# Nanobody mutations against a regulatory protein

Target, named Regulatory protein: MKLYVDTQSKQVQVTKDPEPKNDQNGNQRSEKNTGRLMWSTQVFVLDETGGEIITITTAGEKPGVTVGQLVAVEQLEAIPWATNGRNGVAFRAISLKPKAGNSAAK

Starting nanobody, numbered sequentially along the chain: EVQLVESGGGLVQPGRSLTLSCAASGFTFSDYALGWYRQAPGKQRELVAAISPIPLYIADSVKGRFTISRDNAKNSIYLQMNSLRPEDTALYYCARLRTRSHGEETVWGQGTQVTVSS

Predicted complex (target, then binder):
């Protein structure tokens, strides 16, 4: 069962330019079924409960976004993980696209 | 050990200014986003401002009055609070924002009290 995050009620802002998602050898990973190259984009997510940083993985073309931009996130999936007493959440999306408007900060 | 130490709070009259400082240690400072939260009596803690390499967020209620800044050489963030109002009275916390993708929870400072009254 996939877990999706409602992003319509949230502000999502790029905190670092998109980067290749690399394996341990420094080669960019590709999506298994499609061969599409994978990208990591760090964003700040704000809702009424506060703010947090997440890294969103997409496959395909490099997202056309840059630090400071507010973005629309298509189908943000949360993927919980737990290993050796640590836990966290990986995030994937179909796309990240600039929203109309400017960044929320100076 | 990750530590965040706030300073600069106090009692001030309405219309005056304060600068809050937060000194960080125990982590690679430049790798993290940080922020200022505040909690007034009987209210939930709210995000006031956030910064990464650049300012990311400023709450509507303080926009135009408060400015967040960052000095990586001093491992510090600052909150410049101008034109203070009684409703700005709160305990102000420095925070290192959580990164769920890496399993790192928010780290909180102890807080510094700001009281704005006649």
């Amino acid at each position: 069962m996939k877990l999706y995050v409602d992003t319509q009620s949230k502000q999502v802002q790029v905190t670092k330019d998109p980067e290749p998602k690399n394996d341990q050898n420094g080669n960019q990973r590709s999506e298994k079924n499609t061969g599409r190259l994978m990208w990591s984009t760090q964003v700040f997510v704000l809702d009424e409960t506060g703010g947090e940083i997440i890294t969103i993985t997409t496959a395909g073309e490099k997202p056309g976004v840059t630090v400071g931009q507010l973005v629309a996130v298509e189908q943000l999936e949360a993927i919980p993980w737990a290993t050796n007493g640590r836990n966290g959440v990986a995030f994937r999306a179909i796309s990240l696209k600039p929203k109309a408007g400017n960044s929320a900060a100076k | 050990e990750v530590q965040l130490v706030e300073s600069g709070g106090g009692l001030v009259q309405p219309g005056r200014s304060l600068t809050l400082s937060c000194a960080a240690s125990g982590f690679t400072f430049s790798d993290y986003a940080l922020g200022w939260y505040r909690q007034a009596p009987g209210k939930q803690r709210e995000l006031v401002a956030a910064i990464s390499p650049i300012p990311l967020y400023i709450a509507d209620s303080v926009k135009g009055r408060f400015t967040i800044s960052r000095d990586n050489a001093k491992n510090s963030i600052y909150l410049q609070m101008n034109s203070l109002r009684p409703e700005d009275t709160a305990l102000y916390y420095c925070a290192r924002l959580r990164t769920r993708s890496h399993g790192e929870e928010t780290v909180w400072g102890q807080g510094t009290q700001v009281t704005v009254s006649s």

All structures and binding outcomes here are computed predictions rather than measurements.

## L56H

Q: Binder Leu56, in CDR2, rests against target Gln13, Thr15 and Phe44. Does L56H predict a better, worse or equivalent binder?

A: Worse. No reliable bound arrangement emerges. Polar histidine may suit the surface around Phe44 less well than leucine.

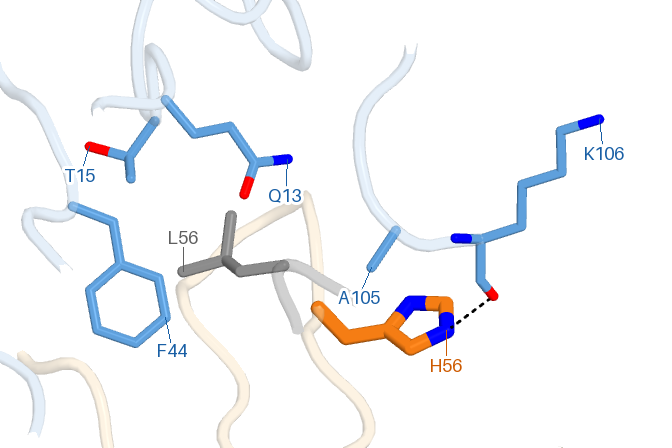
L56H, with the old side chain gray, the new one orange, and target residues including Gln13, Thr15 and Phe44 blue. Only one of the repeated predictions is pictured each time, with dashes for its possible hydrogen bonds; a bond that most other predictions lack is treated as absent in the text.

## D31S

Q: Binder Asp31, in CDR1, grazes target Lys16. Is D31S predicted to be favourable or unfavourable for binding?

A: Neither; it looks neutral, so the starting design stays. Ser31 makes no lasting contact, suggesting a peripheral position.

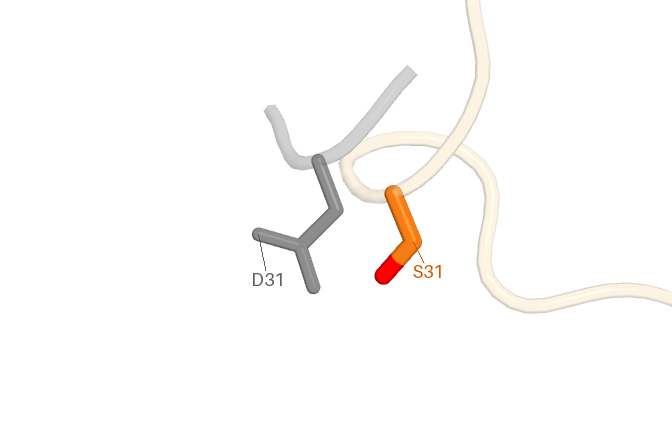
D31S, with no target residue near enough to draw.

## Y57F + R100E

Q: Binder Tyr57, in CDR2, lies on target Phe44 and Leu46. Binder Arg100, in CDR3, touches target Val89 and forms a salt bridge with Glu52. Does Y57F + R100E send predicted binding up or down, or leave it flat?

A: Down. The binder's placement becomes uncertain. Glutamate could repel target Glu52, though losing the tyrosine hydroxyl may also matter.

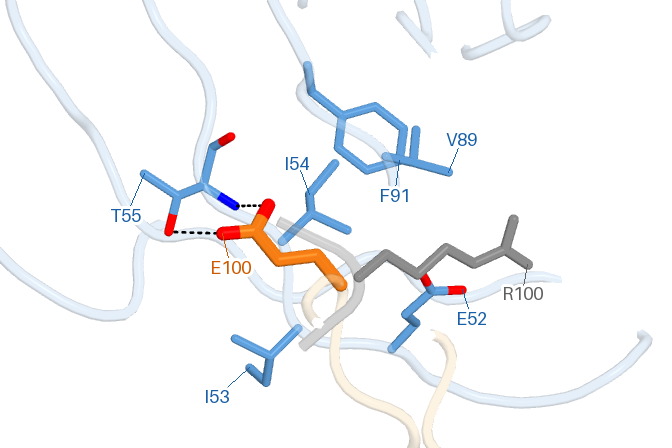
R100E beside target Glu52, Ile53 and Val89.

## T99D

Q: Binder Thr99, in CDR3, leans on target Ile53. Should we expect a better, worse or equivalent binder from T99D?

A: Far better, and this becomes the best design so far. Asp99 also leans on Ile53, so the contacts do not explain the gain.

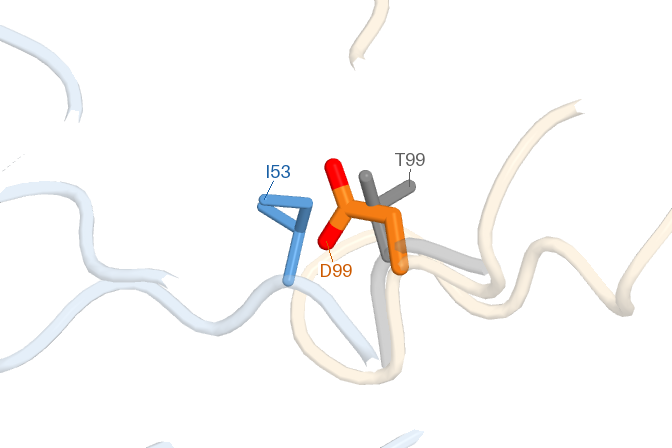
T99D beside target Ile53.

## L56M + R98N

Q: Binder Leu56 covers target Gln13, Thr15 and Phe44. Binder Arg98, in CDR3, pairs its charge with target Glu52 and its backbone with Ile53. Is L56M + R98N favourable or unfavourable for modelled binding?

A: Strongly unfavourable. Met56 keeps the same partners and Asn98 keeps the backbone hydrogen bond, but its salt bridge is gone and binder Arg100 loses its packing against Glu52. A looser hold on that glutamate may contribute, although the mutations are not separated.

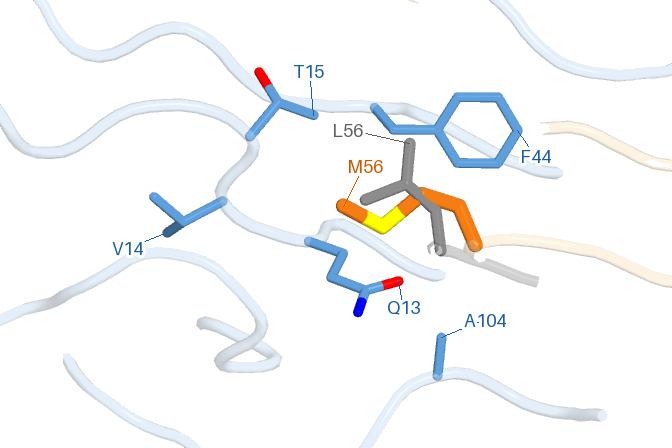
L56M beside target Gln13, Thr15 and Phe44.

## L56I

Q: L56I swaps the binder's leucine over target Gln13, Thr15 and Phe44 for its isomer. Is predicted binding up, down or flat?

A: Down. Ile56 meets the same residues, but branching nearer the backbone may fit less comfortably.

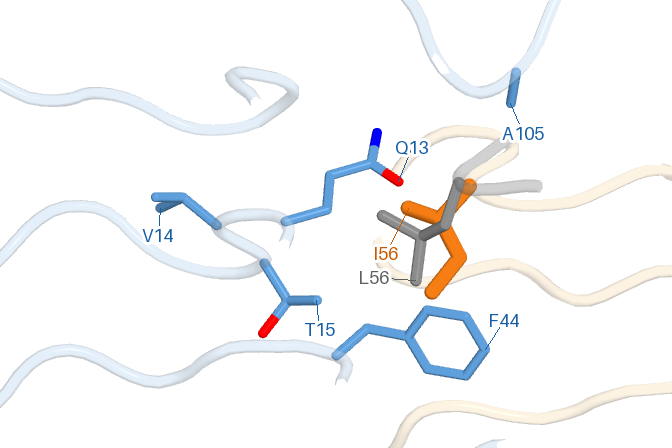
L56I beside target Gln13, Thr15 and Phe44.

## H102T

Q: Binder His102, in CDR3, hydrogen-bonds through its backbone to target Arg86. Does H102T predict a better, worse or equivalent binder?

A: Better, and H102T is carried forward with T99D. Thr102 only brushes target Trp81, Arg86 and Asn87, leaving the improvement unexplained.

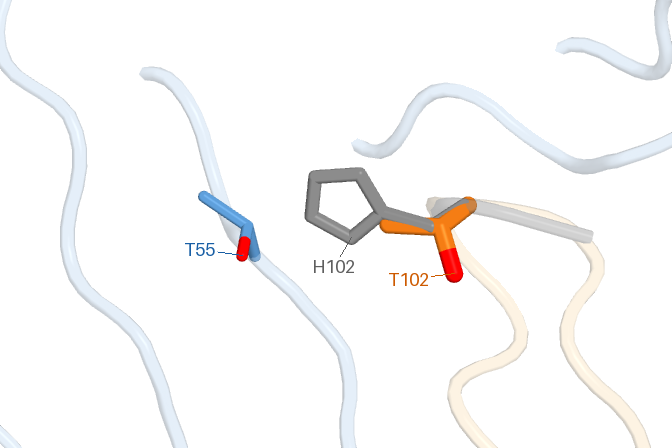
H102T beside target Thr55.

## R98H

Q: Binder Arg98 now rests on target Glu52 and pairs backbones with Ile53. Is R98H expected to be favourable or unfavourable for binding?

A: Neither; it looks neutral, and arginine stays. His98 keeps the backbone pairing and hydrogen-bonds to Glu52, which may be an adequate substitute.

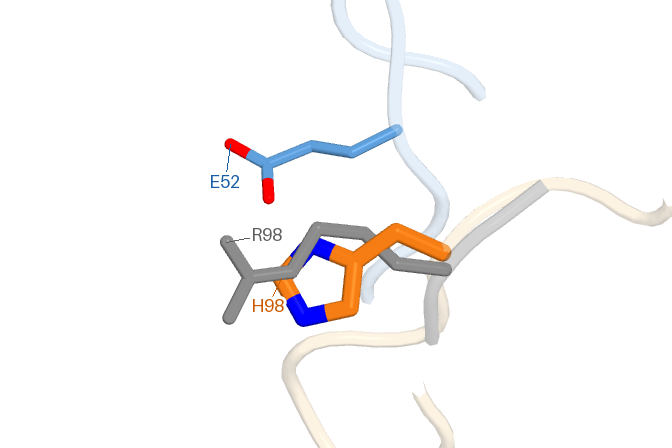
R98H beside target Glu52.

## S52D + R100K

Q: Binder Ser52, in CDR2, skims target Thr15. Binder Arg100 forms its salt bridge with target Glu52 and lies against Val89 and Phe91. With S52D + R100K, is computed binding up, down or flat?

A: Down. Lys100 preserves arginine's contacts, while Asp52 lightly touches target Thr15, Gln42 and Ile53. A poorly paired carboxylate or lysine's smaller charged group could be responsible.

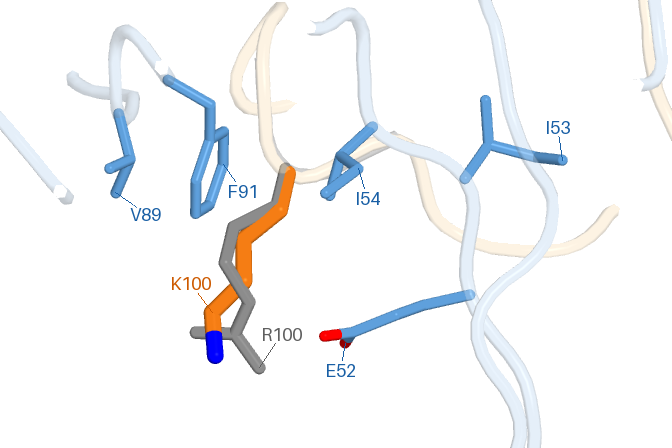
R100K beside target Glu52, Val89 and Phe91.

## P53T + P55W

Q: In the binder's CDR2, Pro53 sits against target Val67 and Pro55 just reaches target Gln13. Does P53T + P55W predict a better, worse or equivalent binder?

A: Better, and both join the best design so far. Thr53 has no stable contact, but Trp55 hydrogen-bonds to target Gln13 and covers Gln13, Thr15 and Phe44, taking over the first two from binder Leu56. In the binder's framework, Tyr37 gains a hydrogen bond to the target's Gly51 backbone, and Leu47 replaces Ala50 against target Phe44. The broad indole ring plausibly helps, though neither mutation is tested alone.

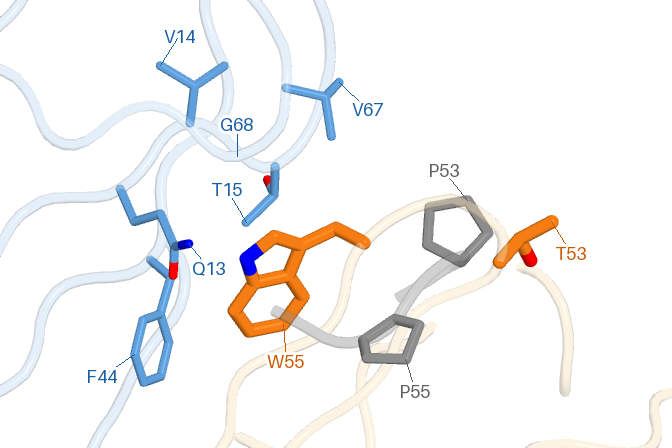
P53T + P55W near target Gln13, Thr15, Phe44 and Val67, with the old binder laid onto the new pose.

## L97Q + S101H

Q: In the binder's CDR3, Leu97 touches target Phe44 and Ser101 hydrogen-bonds to the backbone of target Thr55. Is L97Q + S101H favourable or unfavourable for predicted binding?

A: Strongly unfavourable. Gln97 only grazes target Phe44 and Gly51, and His101 trades the Thr55 bond for one from its backbone to target Trp81. Binder Tyr37 also loses its bond to Gly51. Reduced hydrophobic contact and crowding at position 101 could both contribute.

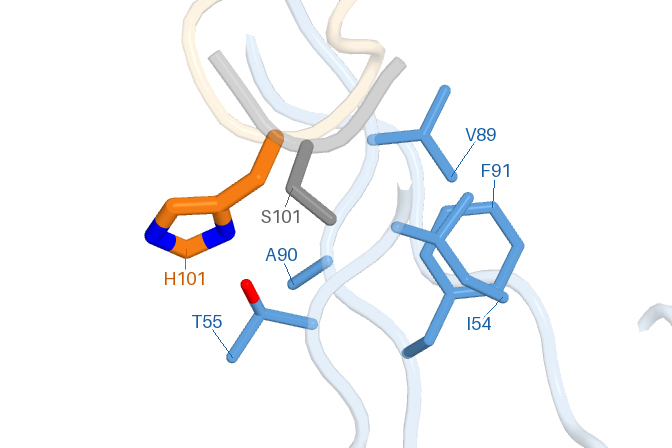
S101H beside target Thr55, Val89 and Phe91.

## D99N

Q: Binder Asp99 contacts target Ile53, and D99N removes its charge. Is modelled binding up, down or flat?

A: Flat, so aspartate stays. Asn99 keeps the contact, suggesting that the earlier gain over threonine owes more to shape or backbone preference than to charge.

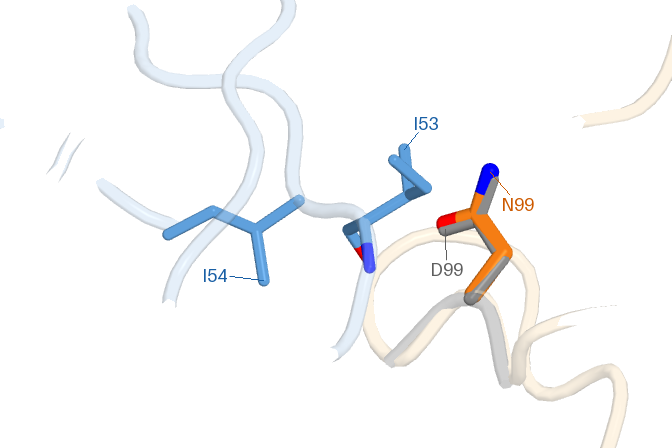
D99N beside target Ile53 and Ile54.

## S101N

Q: Binder Ser101 bonds to the target's Thr55 backbone. Should we expect a better, worse or equivalent binder from S101N?

A: Far worse. Asn101 keeps that bond, adds hydrogen bonds to target Val89 and presses against Thr55 and Phe91, while binder Asp99 loses target Ile53. The larger side chain may shift the loop at a cost that outweighs its new contacts.

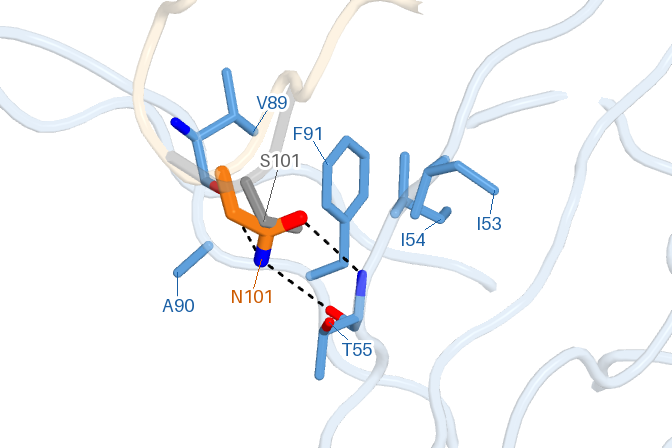
S101N beside target Thr55, Val89 and Phe91.

## I54V + S101L

Q: Binder Ile54, in CDR2, touches target Lys16 and Val67, while binder Ser101 bonds to target Thr55. Is I54V + S101L favourable or unfavourable for computed binding?

A: Strongly unfavourable. No dependable complex emerges. Leucine is bulkier than serine and lacks its hydroxyl, a plausible cause, though trimming Ile54 may also hurt.

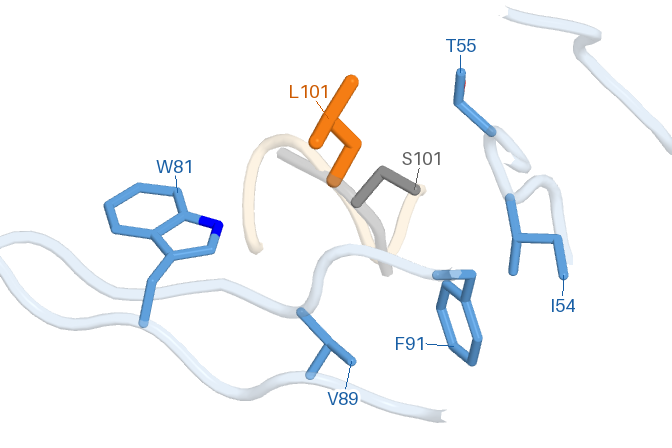
S101L beside target Thr55, Trp81 and Phe91.

## R100I

Q: Binder Arg100 lies along target Glu52, Val89 and Phe91, pairing charges with the glutamate. With R100I, is predicted binding up, down or flat?

A: Down. Ile100 retains the packing and backbone bonds and adds target Ile54, but cannot form a salt bridge. Binder Arg98 forms one with Glu52 instead, apparently without making up the loss.

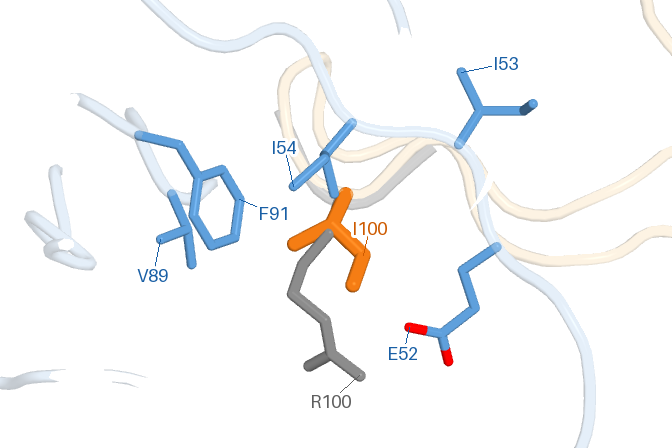
R100I beside target Glu52, Ile54, Val89 and Phe91.

## Y57L

Q: Binder Tyr57 covers target Phe44 and Leu46. Does Y57L predict a better, worse or equivalent binder?

A: Far worse. Leu57 reaches both residues, but despite some new contacts elsewhere, binder Trp55 loses target Gln13 and binder Ala33 loses target Ile53. The aromatic ring may help seat the wider interface.

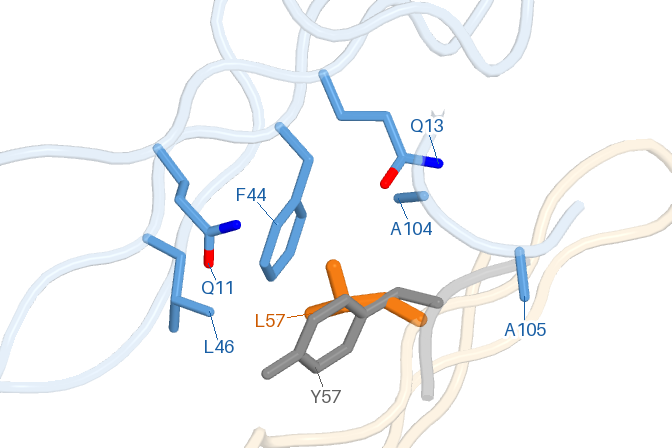
Y57L beside target Gln13, Phe44 and Leu46.

## Y57I + S101Q

Q: Binder Tyr57 meets target Phe44 and Leu46, and binder Ser101 meets target Thr55. Is Y57I + S101Q expected to be favourable or unfavourable for binding?

A: Strongly unfavourable. The pose is too uncertain to read contacts from, but the result agrees with the separate losses on removing the ring and enlarging the serine.

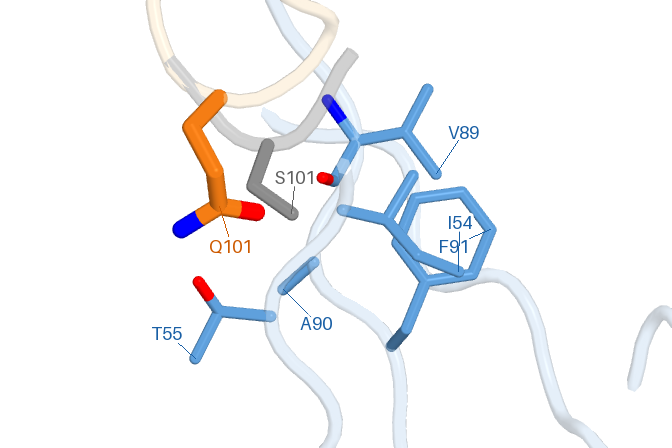
S101Q beside target Thr55, Val89 and Phe91.

## Y57P + S101K

Q: Y57P + S101K replaces the binder's ring on target Phe44 and Leu46 and its hydroxyl at target Thr55. Is modelled binding up, down or flat?

A: Sharply down. The variant finds no convincing placement. Proline may distort the backbone, and lysine may be too long for serine's space.

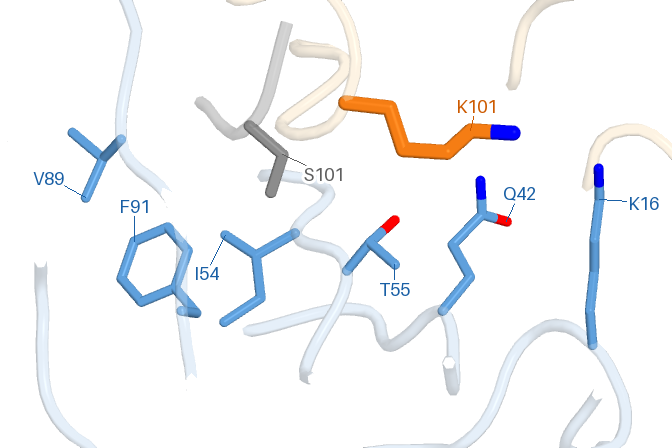
S101K near target Thr55, Val89 and Phe91, with the variant laid onto the earlier design's pose.

## P53T + P55W + T99D + H102T

The best design overall carries these mutations and is predicted to bind far better than the start, with a confidently modelled interface.

Its sequence: EVQLVESGGGLVQPGRSLTLSCAASGFTFSDYALGWYRQAPGKQRELVAAISTIWLYIADSVKGRFTISRDNAKNSIYLQMNSLRPEDTALYYCARLRDRSTGEETVWGQGTQVTVSS

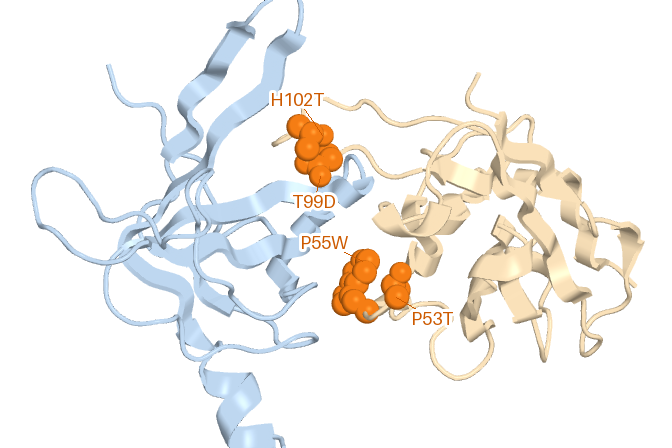
The whole final complex, with the target pale blue, the binder pale orange and the mutated side chains as orange spheres.

## What does this target want?

The predictions favour a CDR3 that pairs its backbone with the target's strands at Ile53 and Val89. Binder position 100 does best with arginine, which combines packing with a salt bridge to target Glu52. Position 101 favours a small serine bonded to the target's Thr55 backbone. Aspartate or asparagine suits position 99, arginine or histidine suits 98, and threonine is preferred to histidine at 102.

They also favour hydrophobic cover around target Phe44, supplied by binder Leu47, Trp55, Tyr57 and Leu97. The aromatic Tyr57 appears especially important, while Trp55 is supported only together with Thr53. Leucine fares best of the residues tried at 56.

The changes to avoid, on these predictions, are enlarging binder Ser101, replacing Tyr57 with a nonaromatic side chain, and removing the positive charge at 100. Keeping the same contact partners, or even adding more, does not guarantee better predicted binding.